Biochemist: How does a small helical binder grip a sheet where exposed aromatic and aliphatic side chains lie among charged ones? It has to cover the greasy parts without stranding a charge. The target is the small ribosomal subunit protein bS6 from Clostridia.

Target sequence: MNKYELAMILSPVLDEEGRVEEVAKIQATLERFGAKIEKVDDWGKRKLAYEIKKVNEGFYSFTAFEAPADAPAEIESRMRIMENVLRYLIIRKEA

Starting binder: LHPLKVLLRALEKDDKAKAKASFEYLEMKYTAMGDEEKGKRFRKLHDEYLSPNSTEADRQRGIAFTREVQQ

Backbone model:
């Protein structure tokens, strides 16, 4: 099990209920691949450093989790096709 | 949060894959914190270092800025 953090930006067009559903789907995806979620840090709506899909803002969220070494690739493959995820990145925190 | 230390080590070892991830994380993190200048700087340093035409100067600029932010 390694320690990771998922950084993501969700579409600003989501209303509160839509955002809650999207976060729940992402958390279920993490857990499906053996992730143990340690912390979810919701930063709310923030400006983007550059335009993504014709928007200039999005909902930033950072999720700390532990997972097997092969989990990030599987999680990323699922997240790349999620319409409301503007950007995602999984980093390994420390060895 | 020690992503700055991770980036410094990756740059010192010329570890492109780890540096790429660390640059992108720091760009996202500082942008989210409202520090658009640092976010854009990490993005620019990322693009320069990971360019096919990158030079030792690109790596050293990444190291220098990351150390500056760490202080």
């Amino acid at each position: 099990m390694n320690k990771y953090e998922l950084a993501m930006i969700l579409s600003p067009v989501l209303d509160e209920e839509g955002r809650v559903e999207e976060v729940a789907k992402i958390q279920a995806t993490l857990e499906r691949f053996g992730a143990k979620i340690e912390k979810v840090d919701d930063w709310g709506k923030r400006k983007l450093a550059y335009e993504i899909k014709k928007v200039n803002e999005g909902f930033y969220s950072f999720t700390a989790f532990e997972a097997p070494a092969d989990a990030p690739a599987e999680i990323e493959s699922r997240m790349r096709i999620m319409e409301n995820v503007l950007r995602y990145l999984i980093i390994r925190k420390e060895a | 949060l020690h992503p700055l230390k991770v980036l410094l080590r990756a740059l010192e070892k010329d570890d492109k894959a780890k540096a790429k991830a660390s640059f992108e994380y720091l760009e996202m993190k500082y942008t989210a914190m409202g520090d658009e200048e640092k976010g854009k700087r990490f993005r620019k340093l990322h693009d320069e270092y990971l360019s096919p035409n990158s030079t030792e100067a690109d790596r050293q600029r990444g190291i220098a800025f990351t150390r500056e932010v760490q202080q």

Structural biologist: Mainly with its second helix, which lies across the target's strands, while the third reaches a neighbouring loop. All the structures and binding effects here are computed, not measured.

Biochemist: Each trial makes a substitution in the binder and is compared with the template, the leading design at that point. What does E24->D do?

Structural biologist: Predicted affinity rises sharply, and this becomes the template. Glutamate in helix 2 only brushes the target's R87 and L89, whereas the shorter aspartate forms a salt bridge with R87. Other contacts shift too, with binder E27 and R43 reaching target A49, so the bridge may not be the whole explanation.

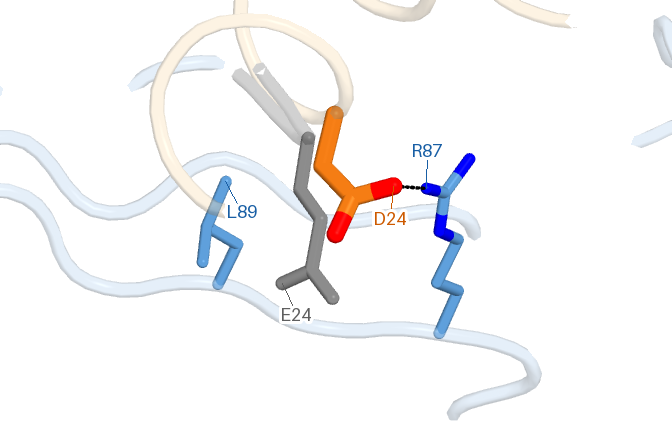
E24->D near target R87 and L89, with the old side chain gray, the new one orange and target residues blue. Throughout, dashed lines are the polar contacts of just the one model drawn; the discussion ignores those that don't recur across predictions.

Biochemist: And E27->H, a turn further along?

Structural biologist: A large predicted loss. Glutamate rests against the target's A49 and pairs with its R87; with histidine, no reliable binding arrangement emerges. A mostly neutral ring is probably a poor substitute for that negative charge.

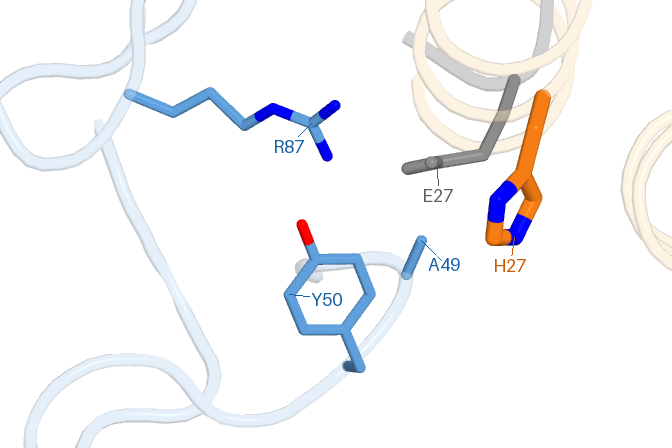
E27->H with target A49, Y50 and R87.

Biochemist: What about M28->F?

Structural biologist: The modelled interaction gets much weaker. Methionine nestles among the target's A7, M8, I9, Y60 and R87, and the phenylalanine variant cannot be placed with confidence. A flexible chain may fit where a rigid ring cannot.

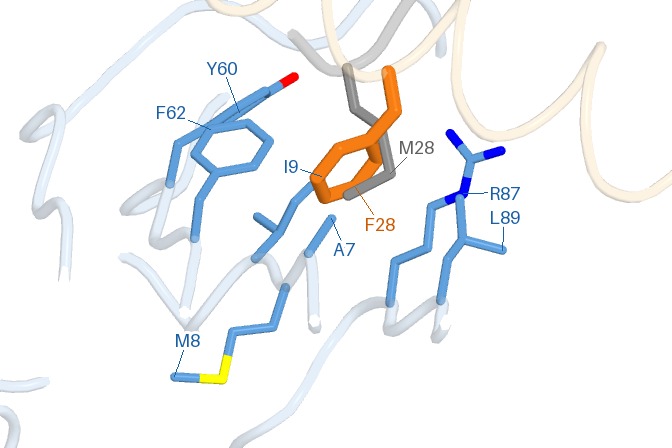
M28->F with target A7, I9, Y60, R87 and their neighbours.

Biochemist: How does Y25->G fare?

Structural biologist: Predicted affinity falls steeply. This helix 2 tyrosine hydrogen-bonds to the target's E5 and covers its F62 and I91. Glycine offers no side chain and tends to loosen helices, and the binder's position becomes uncertain.

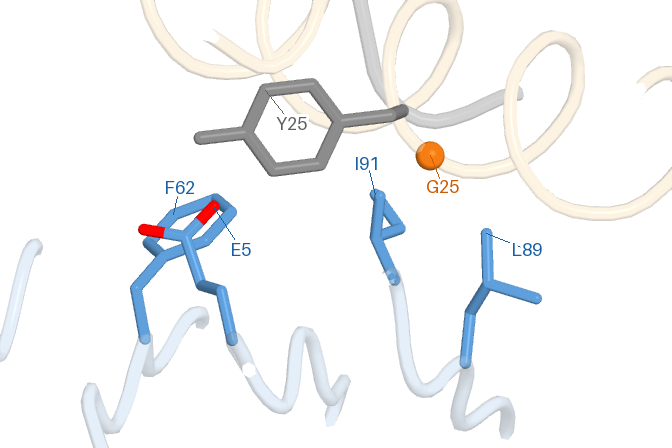
Y25->G with target E5, F62, L89 and I91.

Biochemist: And T31->I?

Structural biologist: Predicted affinity increases, and isoleucine joins the template. Threonine, late in helix 2, leans on the target's Y60. Isoleucine also reaches its R46 and A49, with a backbone hydrogen bond to R46 in this model. The larger nonpolar group plausibly covers that patch more fully.

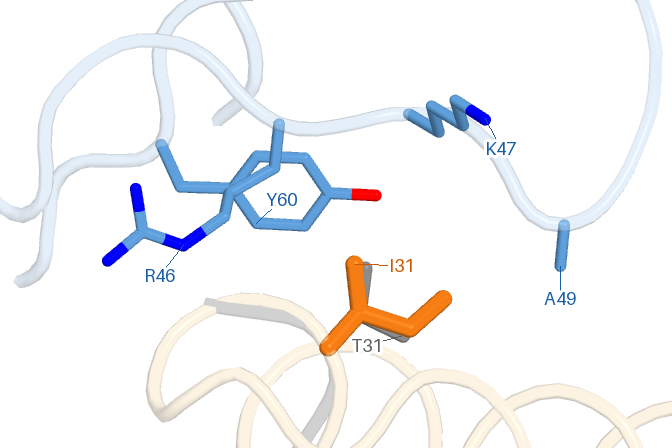
T31->I with target R46, K47, A49 and Y60.

Biochemist: Next door, what does A32->D do?

Structural biologist: It brings a large predicted loss. Alanine tucks against the target's W43, Y60 and F62, with a backbone hydrogen bond to R46. The aspartate variant has no dependable placement, perhaps because it forces both bulk and charge among those rings.

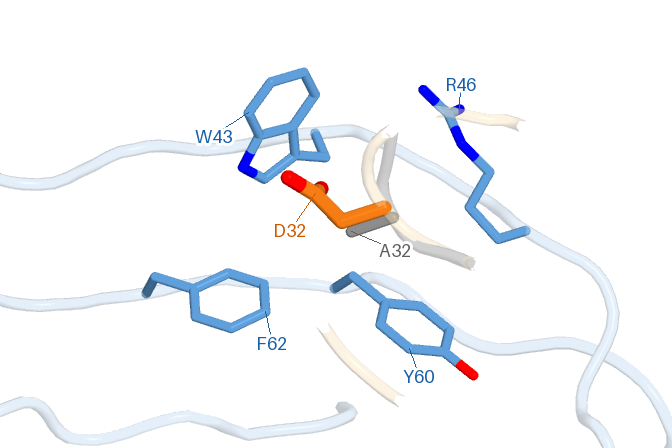
A32->D laid onto the earlier design's pose, with target W43, R46, Y60 and F62.

Biochemist: What about P3->E, in helix 1?

Structural biologist: A predicted gain, so it enters the template. Proline has no lasting contact with the target, and glutamate merely grazes its I91. That hardly explains the gain; an effect on the start of the helix is one possibility.

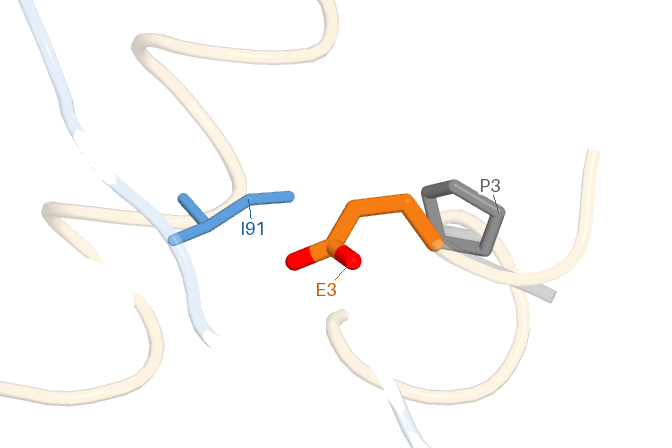
P3->E with target I91.

Biochemist: And A21->V?

Structural biologist: Predicted affinity is essentially unchanged, and alanine stays. It skims the target's L89 from helix 2, and valine skims I91 as well, apparently too lightly to matter.

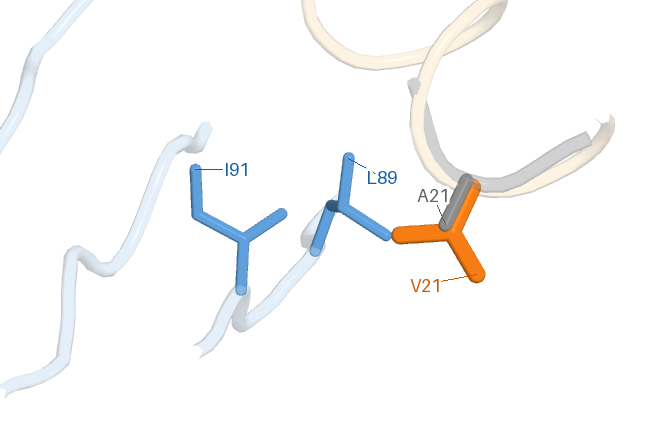
A21->V with target L89 and I91.

Biochemist: What does M28->F do in the present template?

Structural biologist: Predicted affinity again drops sharply. This time the ring can be placed, keeping methionine's partners and adding the target's M8 and F62. However, binder Y25 loses target F62, E27 loses A49 and I31 loses R46. Despite new contacts elsewhere, the ring seems to unseat its neighbours.

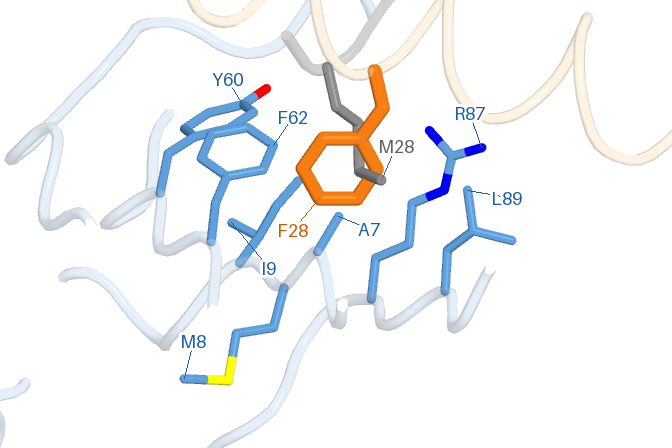
M28->F with target A7, M8, I9, Y60, F62 and R87.

Biochemist: And D24->Q?

Structural biologist: No appreciable predicted change, so aspartate remains. Glutamine gives up the salt bridge and only brushes the target's R87 and L89. The bridge is therefore dispensable in this template, and why the original glutamate fared so much worse than aspartate remains unclear.

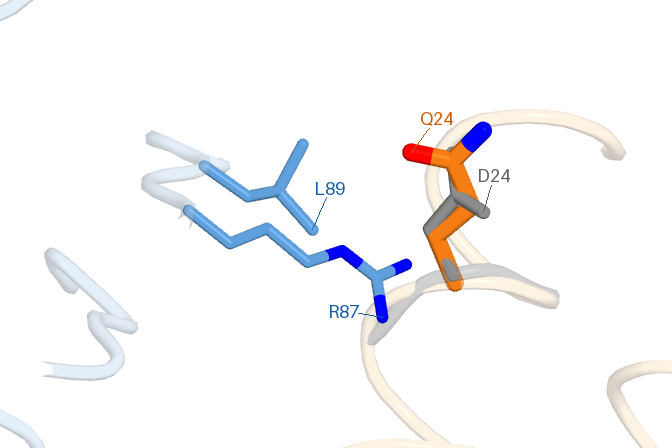
D24->Q with target R87 and L89.

Biochemist: How about Y25->E?

Structural biologist: The modelled interaction gets far weaker, with no trustworthy structure for the complex. Glutamate removes the ring from the target's F62 and I91 and would put an acid near its E5. Together with glycine, this suggests that tyrosine's ring, its hydroxyl or both matter.

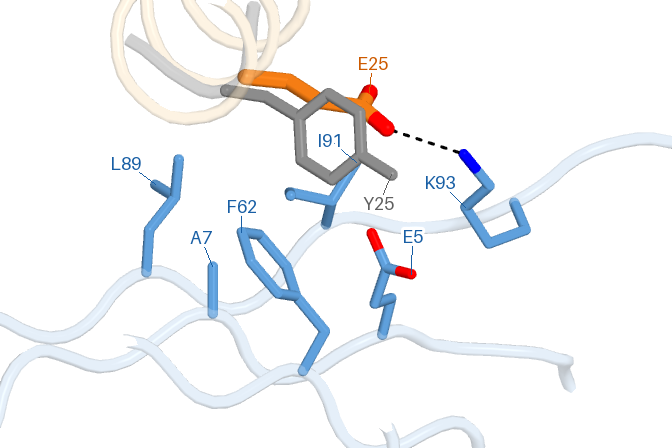
Y25->E with target E5, F62, I91 and nearby residues.

Biochemist: And K29->Y?

Structural biologist: Predicted affinity decreases. Both side chains lie against the target's F62 from helix 2, and binder K40 gains target A49, so the contacts don't explain it. Lysine's charge or flexibility may be useful here.

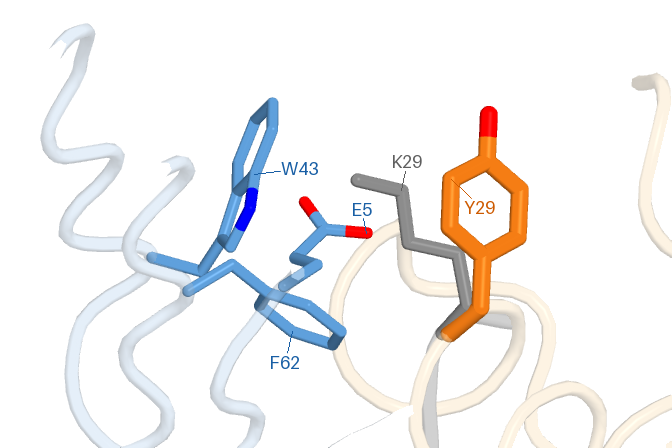
K29->Y with target E5, W43 and F62.

Biochemist: What does H2->R do?

Structural biologist: The modelled interaction holds about level, and histidine is kept. It just reaches the target's E94, while arginine rests against that residue and hydrogen-bonds to its backbone. Such a bond near the chain ends probably offers little over bonding to water.

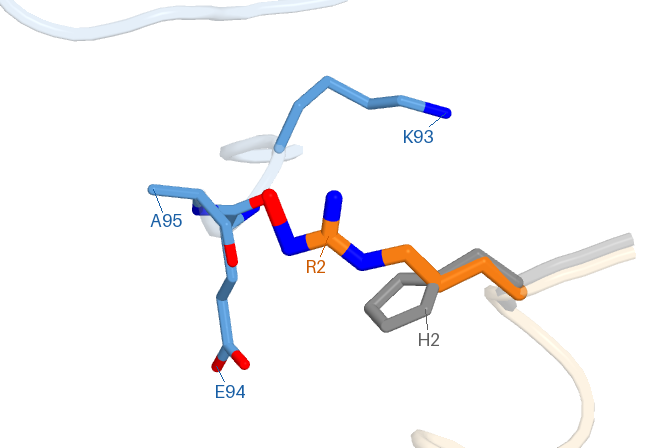
H2->R with target K93, E94 and A95.

Biochemist: And A32->I?

Structural biologist: Predicted affinity falls a long way. Alanine fits against the target's W43, Y60 and F62, but isoleucine leaves the binding arrangement unresolved. Since it is uncharged, size looks like the problem.

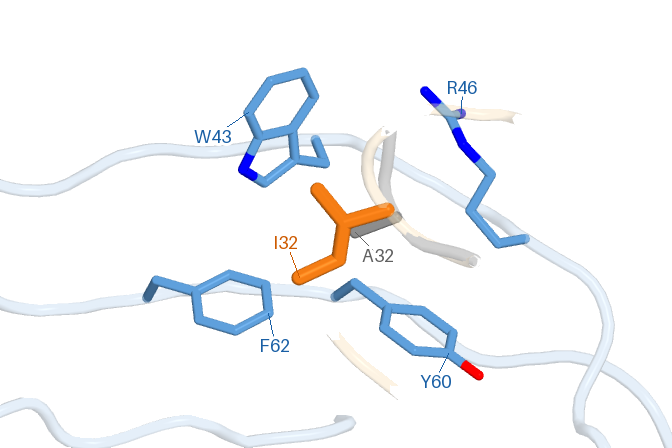
A32->I laid onto the earlier design's pose, with target W43, R46, Y60 and F62.

Biochemist: What about E3->Y?

Structural biologist: A predicted loss. Where glutamate grazes the target's I91, tyrosine lies against I91 and K93 and hydrogen-bonds to the R92 backbone. The added contacts don't account for the result, though glutamate's charge may suit a helix start better.

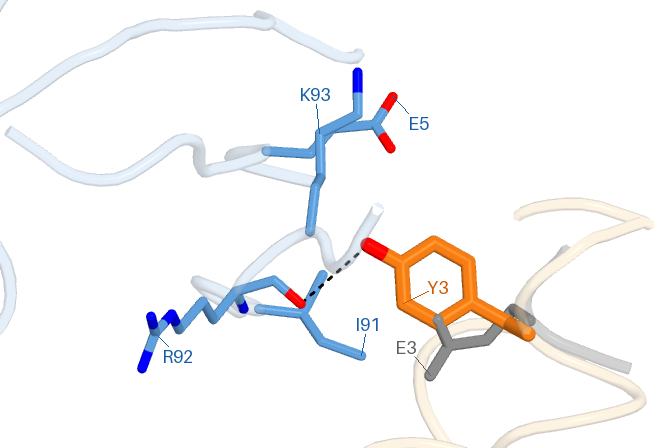
E3->Y with target E5, I91, R92 and K93.

Biochemist: And E36->G, in helix 3?

Structural biologist: Predicted affinity hardly moves, and the template stands. Glutamate has only a glancing contact with the target's K47 and glycine has no persistent one, so this side chain seems to contribute little.

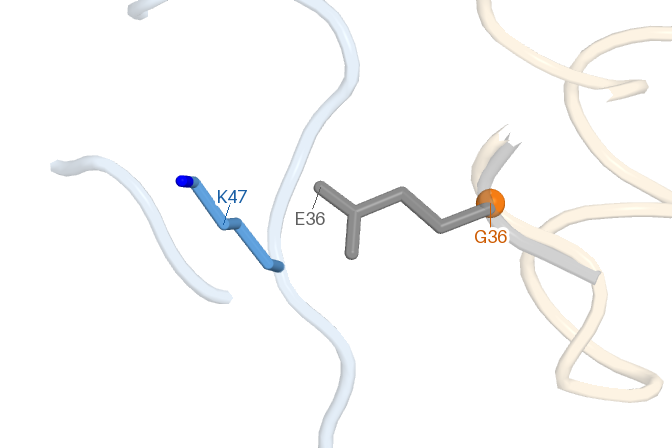
E36->G with target K47.

Biochemist: How does A32->V fare?

Structural biologist: Predicted affinity decreases greatly. Valine still meets the target's W43, Y60 and F62, but the backbone hydrogen bond to R46 disappears, and binder M33 loses target W43. Even this modest enlargement seems to prop the helix away, consistent with aspartate and isoleucine.

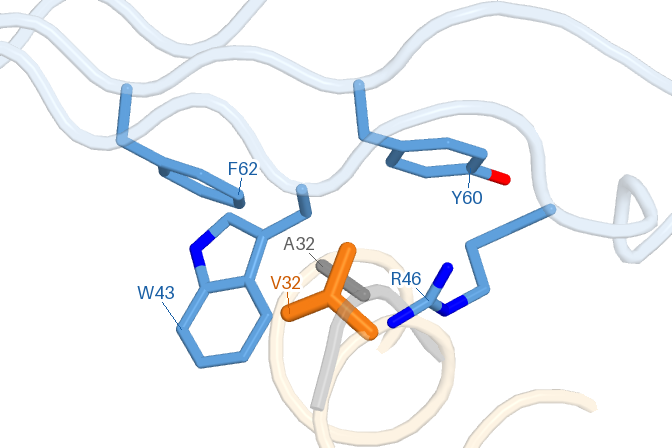
A32->V with target W43, R46, Y60 and F62.

Biochemist: And R43->F?

Structural biologist: The modelled interaction gets weaker. This helix 3 arginine lies along the target's A49 and Y50, close to the like charge of its R87. Phenylalanine keeps both contacts and removes that repulsion, so the loss has no evident cause at the interface. Arginine might help hold the binder's own acidic side chains in place.

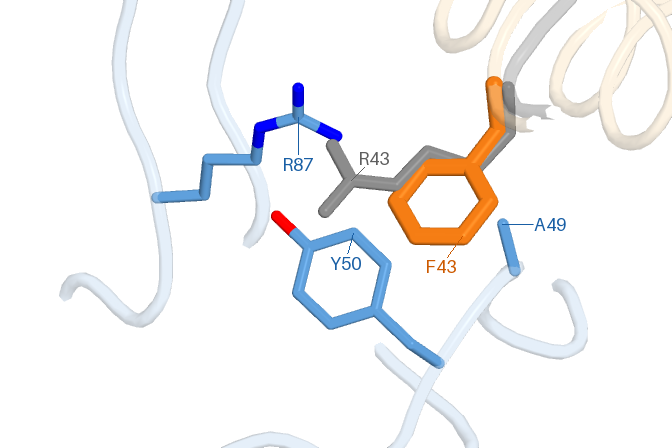
R43->F with target A49, Y50 and R87.

Biochemist: Which design comes out best overall?

Structural biologist: The one carrying P3->E/E24->D/T31->I, with a confidently modelled interface and a large predicted gain over the start.

Final binder: LHELKVLLRALEKDDKAKAKASFDYLEMKYIAMGDEEKGKRFRKLHDEYLSPNSTEADRQRGIAFTREVQQ

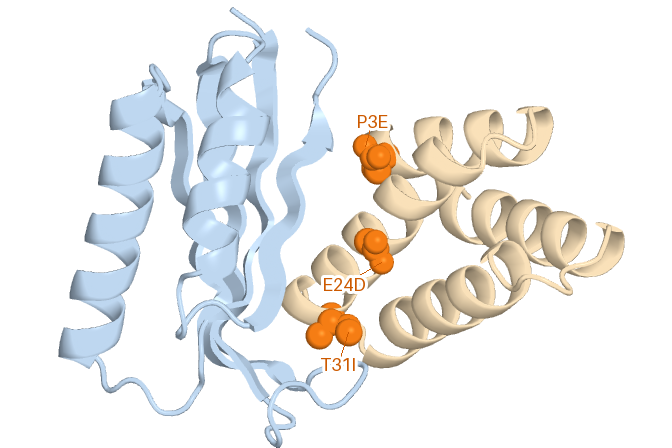
The final complex, with the target pale blue, the binder pale orange and side chains that differ from the start as orange spheres.

Biochemist: So what does this target want from a binder?

Structural biologist: The predictions favor a closely seated helix 2. They favor tyrosine at binder position 25 to cover target F62 and I91 and bond to E5, flexible methionine at 28 over target A7 and I9, and isoleucine at 31 against target A49 and Y60. Position 32 needs to stay as small as alanine, letting the backbone reach target R46. Target R87 calls for glutamate at binder position 27, while 24 takes aspartate or glutamine about equally.

Around that core, the predictions favor glutamate at 3, lysine at 29 and arginine at 43, and are indifferent to the substitutions tried at 2, 21 and 36. Avoid enlarging 32, stripping the ring from 25 or the acid from 27, and adding aromatic rings at 3, 28, 29 or 43: on this surface, more contact does not reliably mean higher predicted affinity.